Computed effects of mutations in a 72-residue minibinder against the ferritin-like protein YciE from Sphingomonas

Target, ferritin-like metal-binding protein YciE: MSTDVKSMYQQALRNTHAMEHQGLVQMQAQVKGLDDYPQYASLLEQHIEVTKRQLARLEAEMEEAEAGSGALREAVTTAAGTVGAAVHGIMPDATLKNLYAGYAFQHEQIAAYQSLKVIADAAGHGGHASWIDQTIAEEQEAAKAVEALIAPVTQSFIAKNGK
Starting binder: SKEEKEKKKLKKFFKKQRKKALKLKKKVIKIYKSLGGNASKDAENLYYDLISEINQFLFNVAIYAFIYLNLP

The two are predicted to dock like this:
Amino acid sequence: MSTDVKSMYQQALRNTHAMEHQGLVQMQAQVKGLDDYPQYASLLEQHIEVTKRQLARLEAEMEEAEAGSGALREAVTTAAGTVGAAVHGIMPDATLKNLYAGYAFQHEQIAAYQSLKVIADAAGHGGHASWIDQTIAEEQEAAKAVEALIAPVTQSFIAKNGK
Amino acid sequence: SKEEKEKKKLKKFFKKQRKKALKLKKKVIKIYKSLGGNASKDAENLYYDLISEINQFLFNVAIYAFIYLNLP
Repeated sequence: MSTDVKSMYQQALRNTHAMEHQGLVQMQAQVKGLDDYPQYASLLEQHIEVTKRQLARLEAEMEEAEAGSGALREAVTTAAGTVGAAVHGIMPDATLKNLYAGYAFQHEQIAAYQSLKVIADAAGHGGHASWIDQTIAEEQEAAKAVEALIAPVTQSFIAKNGK
Repeated sequence: SKEEKEKKKLKKFFKKQRKKALKLKKKVIKIYKSLGGNASKDAENLYYDLISEINQFLFNVAIYAFIYLNLP
């Protein structure tokens, strides 16, 4: 791996973009079939749109930082995103498990963006830090919303399995 | 039970995905090593990106396996 800070920033941008795209595909699969959970469906629909905006911000920064990706990278990131879709196809009634997966993934995103901010500063792109802060705040807000759903969704799980 | 059948399918699926990703990772490492230190900057960047993406995929498969096979 290159040790120069510009290359580190470019790689971090590409990795963060791959992570975001994977999350988008996972949420798009999970939002299907949530008729019994309208609050969670609404949350996912909103966060899918937030994630698309986060991707747009990343792509604008990647263009400016010359951190472009090729078709092979896009193929690998698409394959990574389809695992969540396949899980939904095999186990479609798994809403509580989806909450666990989503909540864990959001904290992975927060950590990745916090690291990206430090690398951006070191690479001389610190003037762009406000978009990173905005993204972190968006994920923290979404994570709190998911956290609030854990109790009622767990109660529904208990009711369904308790007979 | 329905859930036990679903978990069996998922376990097989995750095992297959992990196996495929590890095979791909080994191939990528082998190709990069075959360049013998003559890799261009672009080839080096692609190598590290691919390894990072494969590792992210492996991490996600492991997390999904834990959540979907072990948690309620």

The binder was placed on a mostly helical face of YciE. Target residues Val83, Ala86, Val87, Ile90 and Met91 gave this site a nonpolar stretch. Gln22 and Gln26 offered polar groups, Arg14, Arg73 and Lys97 carried positive charge, and Tyr100 and Ala101 lay near Lys97. In the starting model, the binder's first helix set Leu10, Phe13 and Phe14 against the nonpolar stretch. Its second helix supplied most of the polar contacts, including salt bridges from Asp49 to target Arg14 and Arg73, and its C-terminal end lay near target Lys97 and Tyr100. All structures and binding changes described here were computed, not measured in an experiment. Each variant was compared with the best design so far, called the parent.

The first variant carried I67Q/P72V, near the C-terminal end of the binder. It was predicted to bind far more weakly, and the parent was kept. In the parent, binder Ile67 packed against target Lys97, Tyr100 and Ala101, while Pro72 touched target Phe157. The model did not settle on a reliable placement for the variant, so its new contacts cannot be read. Glutamine is more polar than isoleucine and may have suited this partly nonpolar pocket poorly, but the two mutations were not separated.

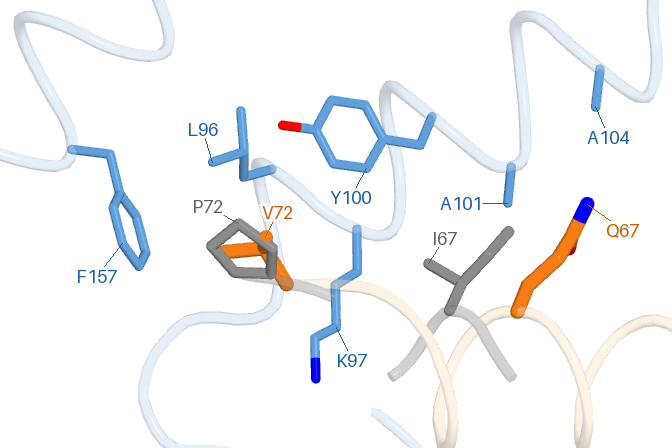
Close-up of I67Q/P72V, with the old side chains in gray, the new ones in orange and target residues, including Lys97, Tyr100 and Phe157, in blue. These views use one predicted model apiece and draw its polar contacts as dashes; the text follows the consensus of the predictions, so the two can differ.

Y68H changed a tyrosine near the end of the second helix. The mutation was predicted to be severely damaging, so the parent stayed in place. Tyr68 had packed against target Val87, Ala94 and Lys97 and had hydrogen-bonded to Asn98. With histidine, the modelled complex had no dependable arrangement. A plausible reason is that the smaller, more polar ring could not replace tyrosine's mix of aromatic surface and hydroxyl group.

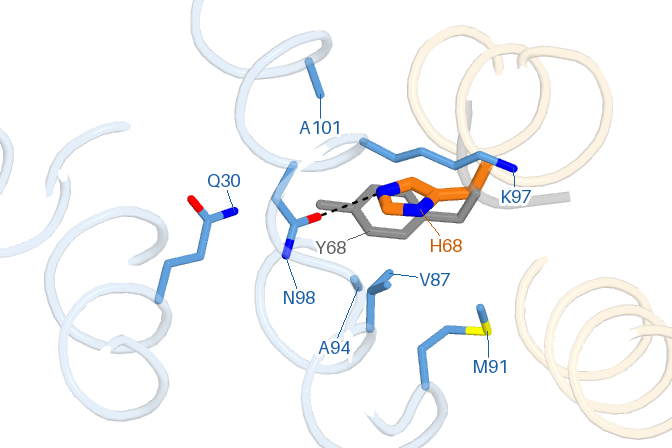
Close-up of Y68H with target residues Val87, Ala94, Lys97 and Asn98 among those drawn.

Y48N lay earlier in the second helix, at the edge of the interface. It was predicted to be tolerated, with essentially no change in binding, and the parent was retained. Tyr48 made only slight contact with target Gln11, and so did Asn48. The swap from a large aromatic side chain to a small polar one probably mattered little because so little of either touched the target.

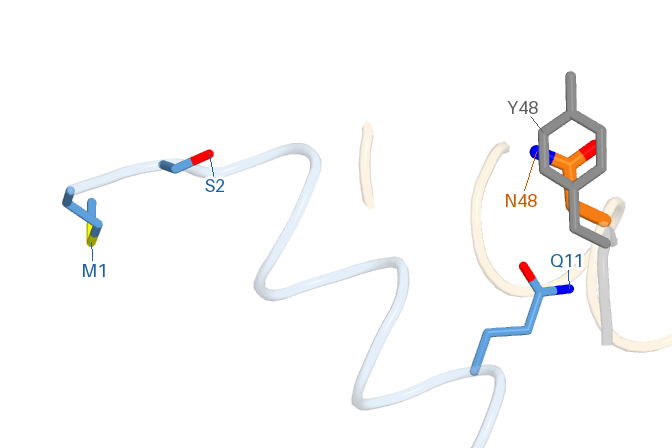
Close-up of Y48N with target residues Met1, Ser2 and Gln11.

E44L/L50W paired two mutations in the second helix. This variant scored about level with the parent, which was not replaced. Residue 44 had no steady contact with the target as either glutamate or leucine. At position 50, both leucine and the larger tryptophan packed against target Leu72. Keeping a nonpolar side chain there may explain the neutral prediction, although opposing effects of the two mutations cannot be excluded.

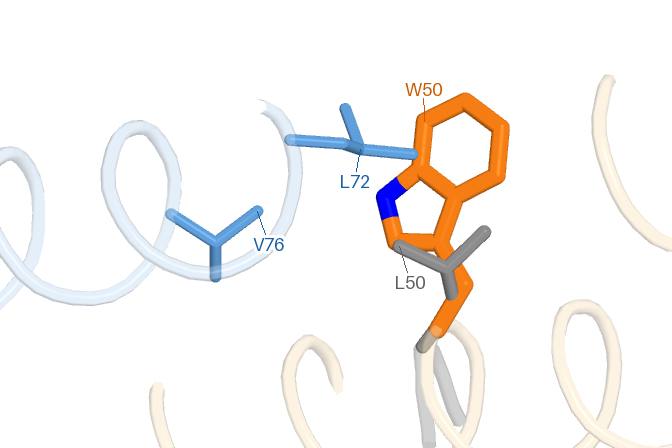
Close-up of L50W with target residues Leu72 and Val76.

F13I/P72R joined a first-helix mutation to one at the C-terminus. The variant was predicted to bind more weakly, and the parent was kept. Phe13 had packed against target Val83, Ala86 and Ile90, and Pro72 against target Phe157. No trustworthy placement emerged for the variant. Isoleucine is nonpolar but lacks phenylalanine's aromatic ring, and arginine brings a positive charge close to target Lys97; either change could have contributed, and the pair does not show which.

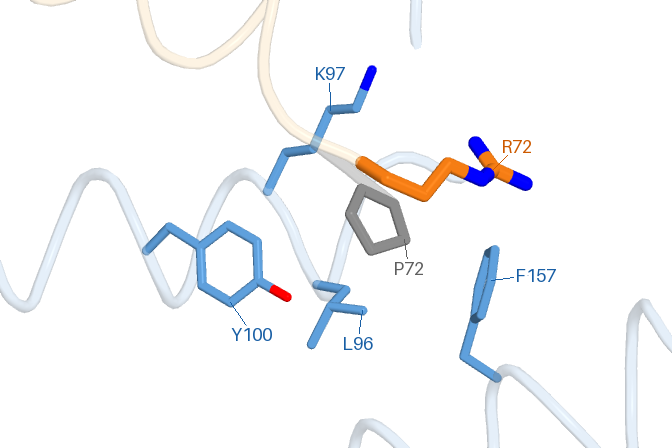
Close-up of P72R with target residues Leu96, Lys97, Tyr100 and Phe157.

E6I lay near the start of the first helix. The mutation was predicted to be strongly advantageous, and this variant became the new parent. Glu6 had packed against target Met91; Ile6 made light contact with target Ile90, Met91 and Pro92. Replacing a charged side chain with a nonpolar one probably suited these nonpolar neighbors better. Elsewhere, Asn45 gained a hydrogen bond to target Arg14, Tyr48 packed against Arg14 and Leu50 against Arg73, while a close approach between binder Lys7 and target Lys97, two like charges, disappeared.

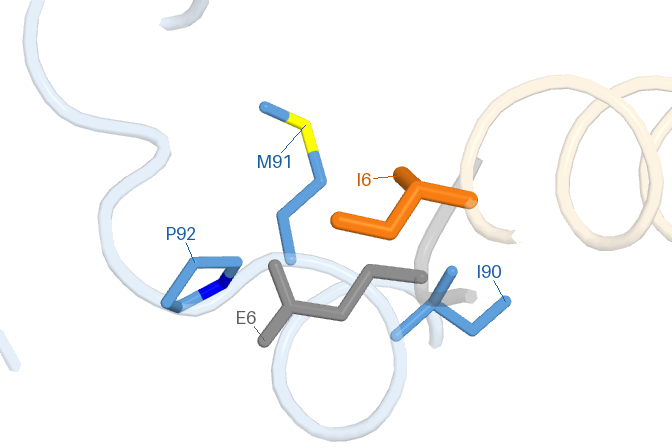
Close-up of E6I with target residues Ile90, Met91 and Pro92.

D49F was tested on that new parent, in the middle of the second helix. It was predicted to be severely damaging and was not carried forward. Asp49 had formed salt bridges with target Arg14 and Arg73, although it also sat near the like charge of target Glu64. Phe49 still packed against both arginines but could not form salt bridges with them, a likely part of the cost. The modelled pose also shifted, and the contacts of Asn45 and Tyr48 with Arg14 were lost.

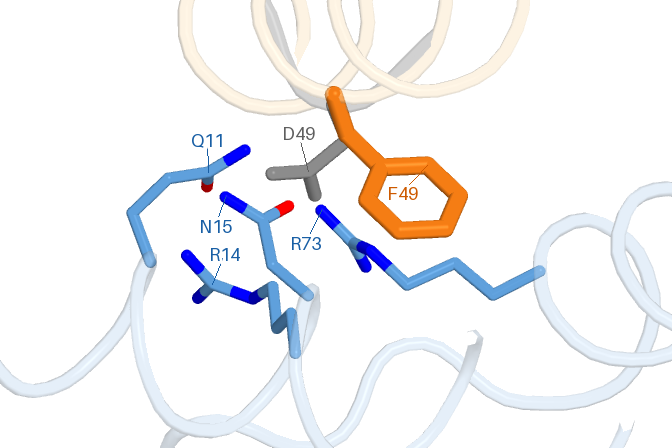
Close-up of D49F, with the old binder laid onto the new pose and target residues Gln11, Arg14, Asn15 and Arg73 drawn.

E53Y lay one helical turn further along. Alone, it scored far below the parent, which remained in use. Glu53 had packed against target Ala18 and Val76, with hydrogen bonds to His21 and Gln22 and another from its backbone to Gln22. Tyr53 packed against Ala18, Arg73 and Val76 but made none of those hydrogen bonds. Their loss offers a reasonable explanation, though Asn45 also lost its hydrogen bond to Arg14.

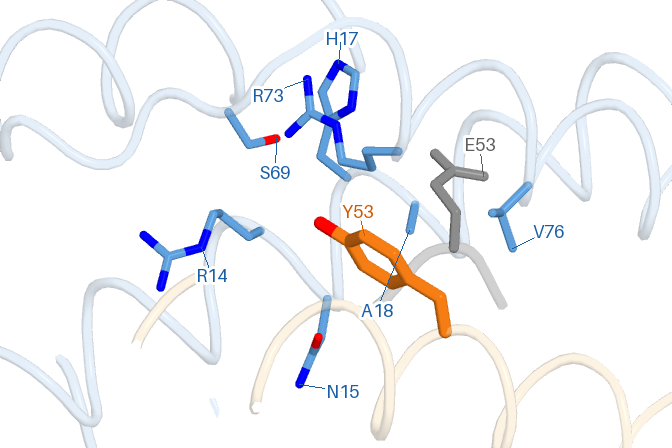
Close-up of E53Y with target residues Ala18, Arg73 and Val76 among those drawn.

F13Y/E53Y combined the same position 53 mutation with one in the first helix. The variant was predicted to bind far more weakly, leaving the parent unchanged. Tyr13 kept the packing of Phe13 against target Ala86 and Ile90. Tyr53 again lost the hydrogen bonds to His21 and Gln22, though it gained one to Arg73. Because E53Y alone had also fared badly, it may account for much of the result; the effect of F13Y remains unknown.

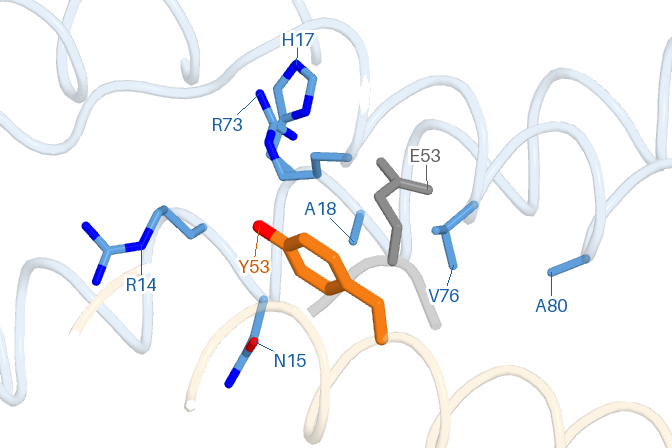
Close-up of E53Y in the F13Y/E53Y variant, with target residues Ala18, Arg73 and Val76 among those drawn.

Q56A/Y64N shortened two side chains on the second helix. It was predicted to be severely damaging, and the parent was retained. Gln56 had packed against target Ala18, Met19 and Gln22 and hydrogen-bonded to Glu108, whereas Ala56 had no steady contact. Tyr64 had hydrogen-bonded to target Gln30 and packed against Val83 and Ala101; Asn64 only grazed Gln26. The smaller side chains probably left contacts unfilled, but the two losses cannot be weighed separately.

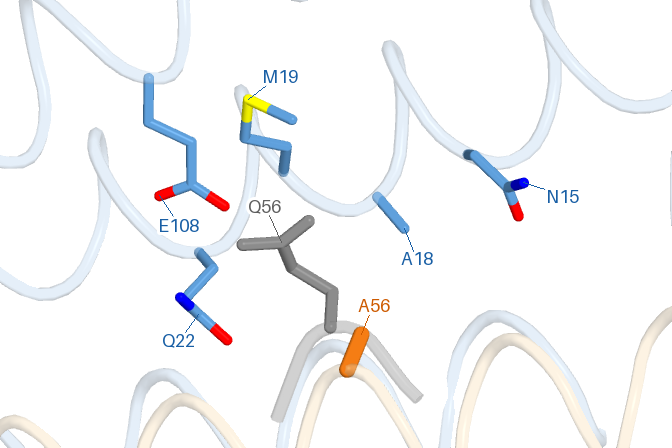
Close-up of Q56A with target residues Asn15, Ala18, Met19, Gln22 and Glu108.

L24Y/I31V altered two residues toward the far end of the first helix. This variant also scored far below the parent, which was kept. Leu24 had made only light contact with target Leu72 and Val76, and Tyr24 made none that was steady. Residue 31 lacked steady contact before and after. These local changes do not explain so large a predicted loss, although the hydrogen bond from Asn45 to target Arg14 disappeared too.

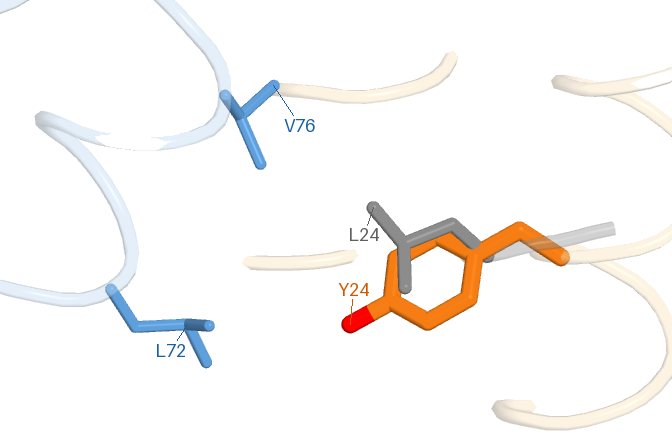
Close-up of L24Y with target residues Leu72 and Val76.

D49F/E53Y brought together two mutations already tested apart. The pair was predicted to be advantageous, and this variant became the new parent. Phe49 replaced the salt bridges of Asp49 with packing against target His17, Met62, Arg73, Val76 and Thr77. Tyr53 packed against Ala18, His21, Gln22, Thr77 and Ala80, hydrogen-bonded to His21, and kept the backbone hydrogen bond to Gln22. The two aromatic side chains probably made up for the lost charge pairing through broader packing, which neither had achieved alone.

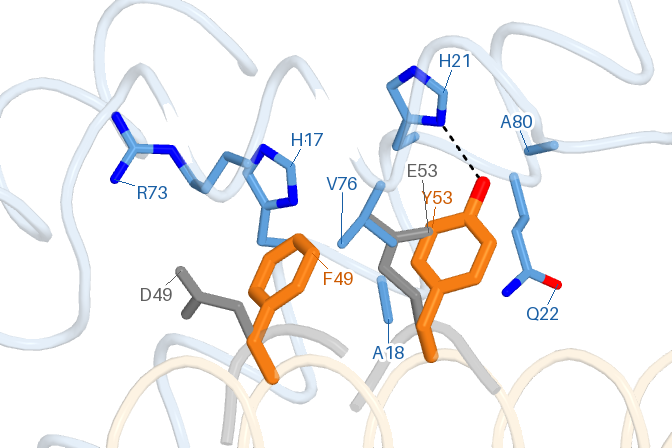
Close-up of D49F/E53Y with target residues His17, Ala18, His21, Gln22, Arg73, Val76 and Ala80.

Y64F removed a single hydroxyl group from the second helix. The mutation was predicted to be severely damaging, and the parent stayed. Tyr64 had hydrogen-bonded to target Gln26 and Gln30 while packing against Gln26, Val83 and Ala101. Phe64 still packed against Gln26 and Ala101 but could make neither hydrogen bond. Since the aromatic ring was retained, the lost hydroxyl is the likeliest cause, although Asn45 also lost its contacts with target Arg14 and Gly68.

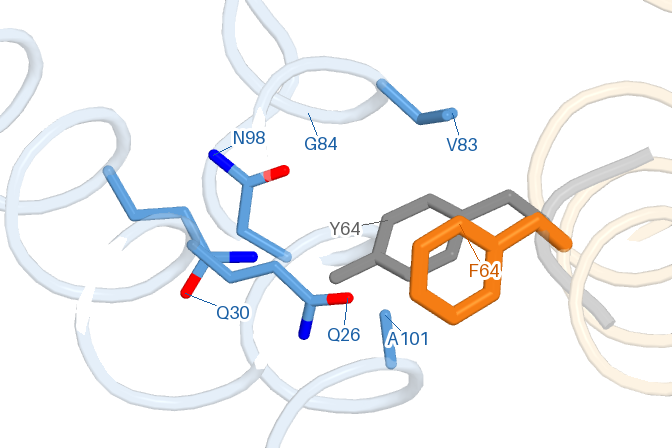
Close-up of Y64F with target residues Gln26, Gln30, Val83 and Ala101 among those drawn.

P72A changed the binder's C-terminal residue. It was predicted to be tolerated, with binding about the same, and the parent was not replaced. The backbone of Pro72 had hydrogen-bonded to target Tyr100; Ala72 instead made slight contact with Lys97. A new hydrogen bond from the backbone of Ile67 to Lys97 may have offset the loss.

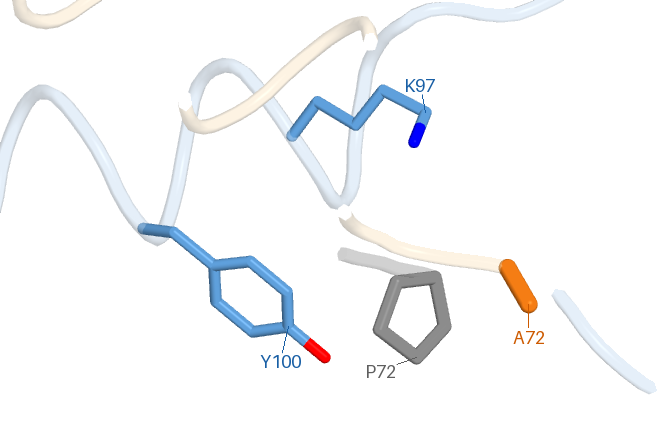
Close-up of P72A with target residues Lys97 and Tyr100.

F57V/Y64D altered two neighboring parts of the second helix. The variant was predicted to bind more weakly, so the parent was retained. Val57 packed against target Gln22, Val83 and Gly84 but lost the backbone hydrogen bond that Phe57 had made to Gln22. Asp64 only brushed Gln26 and Ala101, without the hydrogen bonds of Tyr64. The loss of tyrosine's ring and hydroxyl probably contributed, but the share due to F57V is unclear.

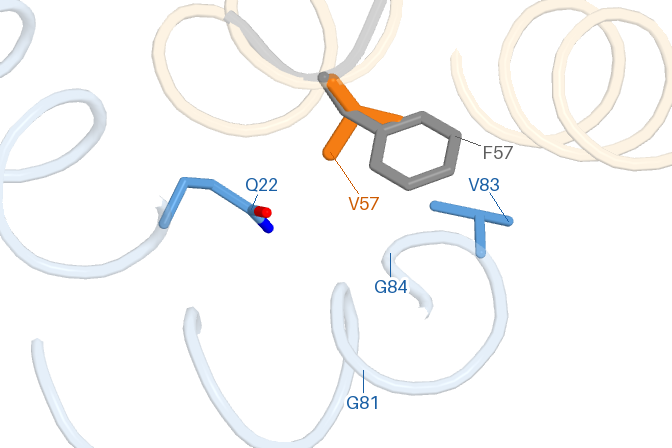
Close-up of F57V with target residues Gln22, Gly81, Val83 and Gly84.

I67D placed an acidic side chain near the C-terminal end of the second helix. It was predicted to be severely damaging, and the parent was kept. Ile67 had packed against target Lys97, Tyr100 and Ala101, but the variant's modelled placement was too uncertain to assign new contacts. Despite the nearby positive charge of Lys97, the loss of nonpolar surface was probably unfavorable.

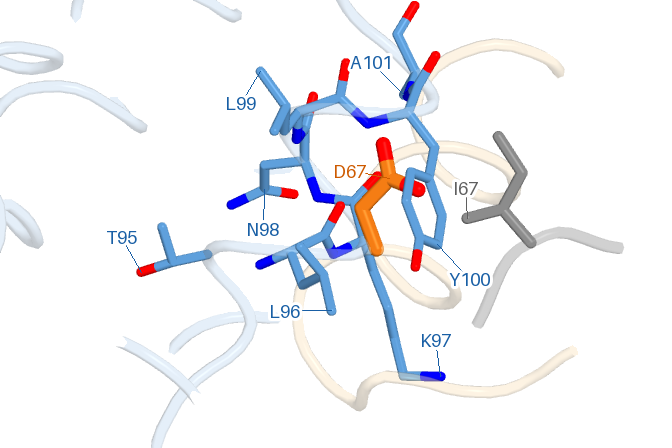
Close-up of I67D, with the variant laid onto the earlier design's pose and target residues Lys97, Tyr100 and Ala101 among those drawn.

N60H enlarged a polar side chain in the second helix. This variant scored far below the parent, which remained unchanged. Asn60 had hydrogen-bonded to target Gln22. His60 kept that bond, added one to Glu108 and packed against Gln22 and Phe105. The added contacts do not explain the large predicted loss; the bulkier ring may have disturbed its surroundings, and Tyr64 did lose its hydrogen bond to Gln30.

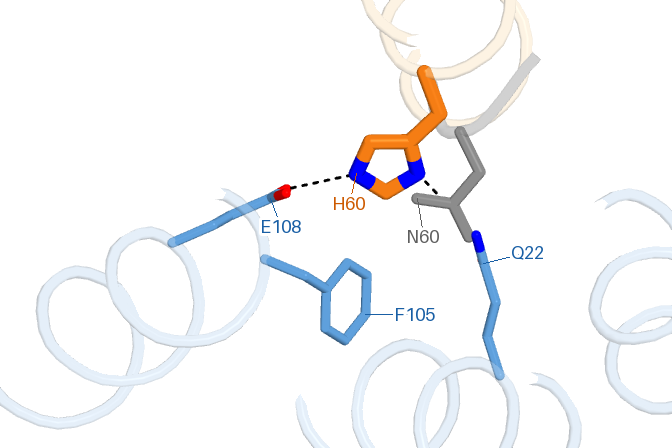
Close-up of N60H with target residues Gln22, Phe105 and Glu108.

The best design overall was therefore the variant carrying E6I/D49F/E53Y relative to the starting binder, and it was predicted to bind far more tightly than that start.

Best design: SKEEKIKKKLKKFFKKQRKKALKLKKKVIKIYKSLGGNASKDAENLYYFLISYINQFLFNVAIYAFIYLNLP

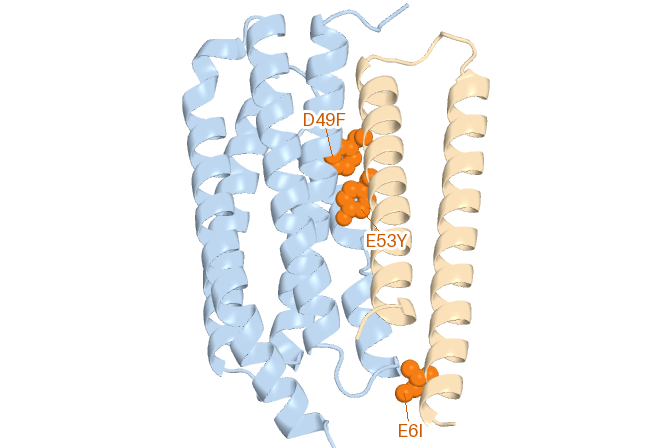
The whole complex, with the target in pale blue, the binder in pale orange and the side chains that differ from the start shown as orange spheres.

Taken together, the predictions favor a binder that matches nonpolar surface on YciE while keeping specific polar contacts. Near target Ile90, Met91 and Pro92, position 6 favored isoleucine over glutamate. Along the second helix, positions 49 and 53 favored phenylalanine and tyrosine as a pair; either mutation alone was unfavorable in the earlier parent, so they are best considered together. Position 64 favored tyrosine, whose ring packed while its hydroxyl could reach target Gln26 and Gln30. Phenylalanine fell short there, and asparagine and aspartate appeared only in weaker double variants. Position 60 favored asparagine over histidine even though histidine made more contacts.

Near target Lys97 and Tyr100, position 67 favored a nonpolar side chain: aspartate was damaging alone, and glutamine appeared in a damaging pair. Position 68 favored tyrosine over histidine. Phe13 and Gln56 made substantial contacts, but their replacements were tested only in pairs, so their individual importance is less certain. Positions 48 and 72 looked more permissive, since Y48N and P72A were tolerated in their respective parents. The main things to avoid are a charge against the nonpolar patch near position 6, polar replacements at position 67, and the loss of tyrosine's hydroxyl at position 64.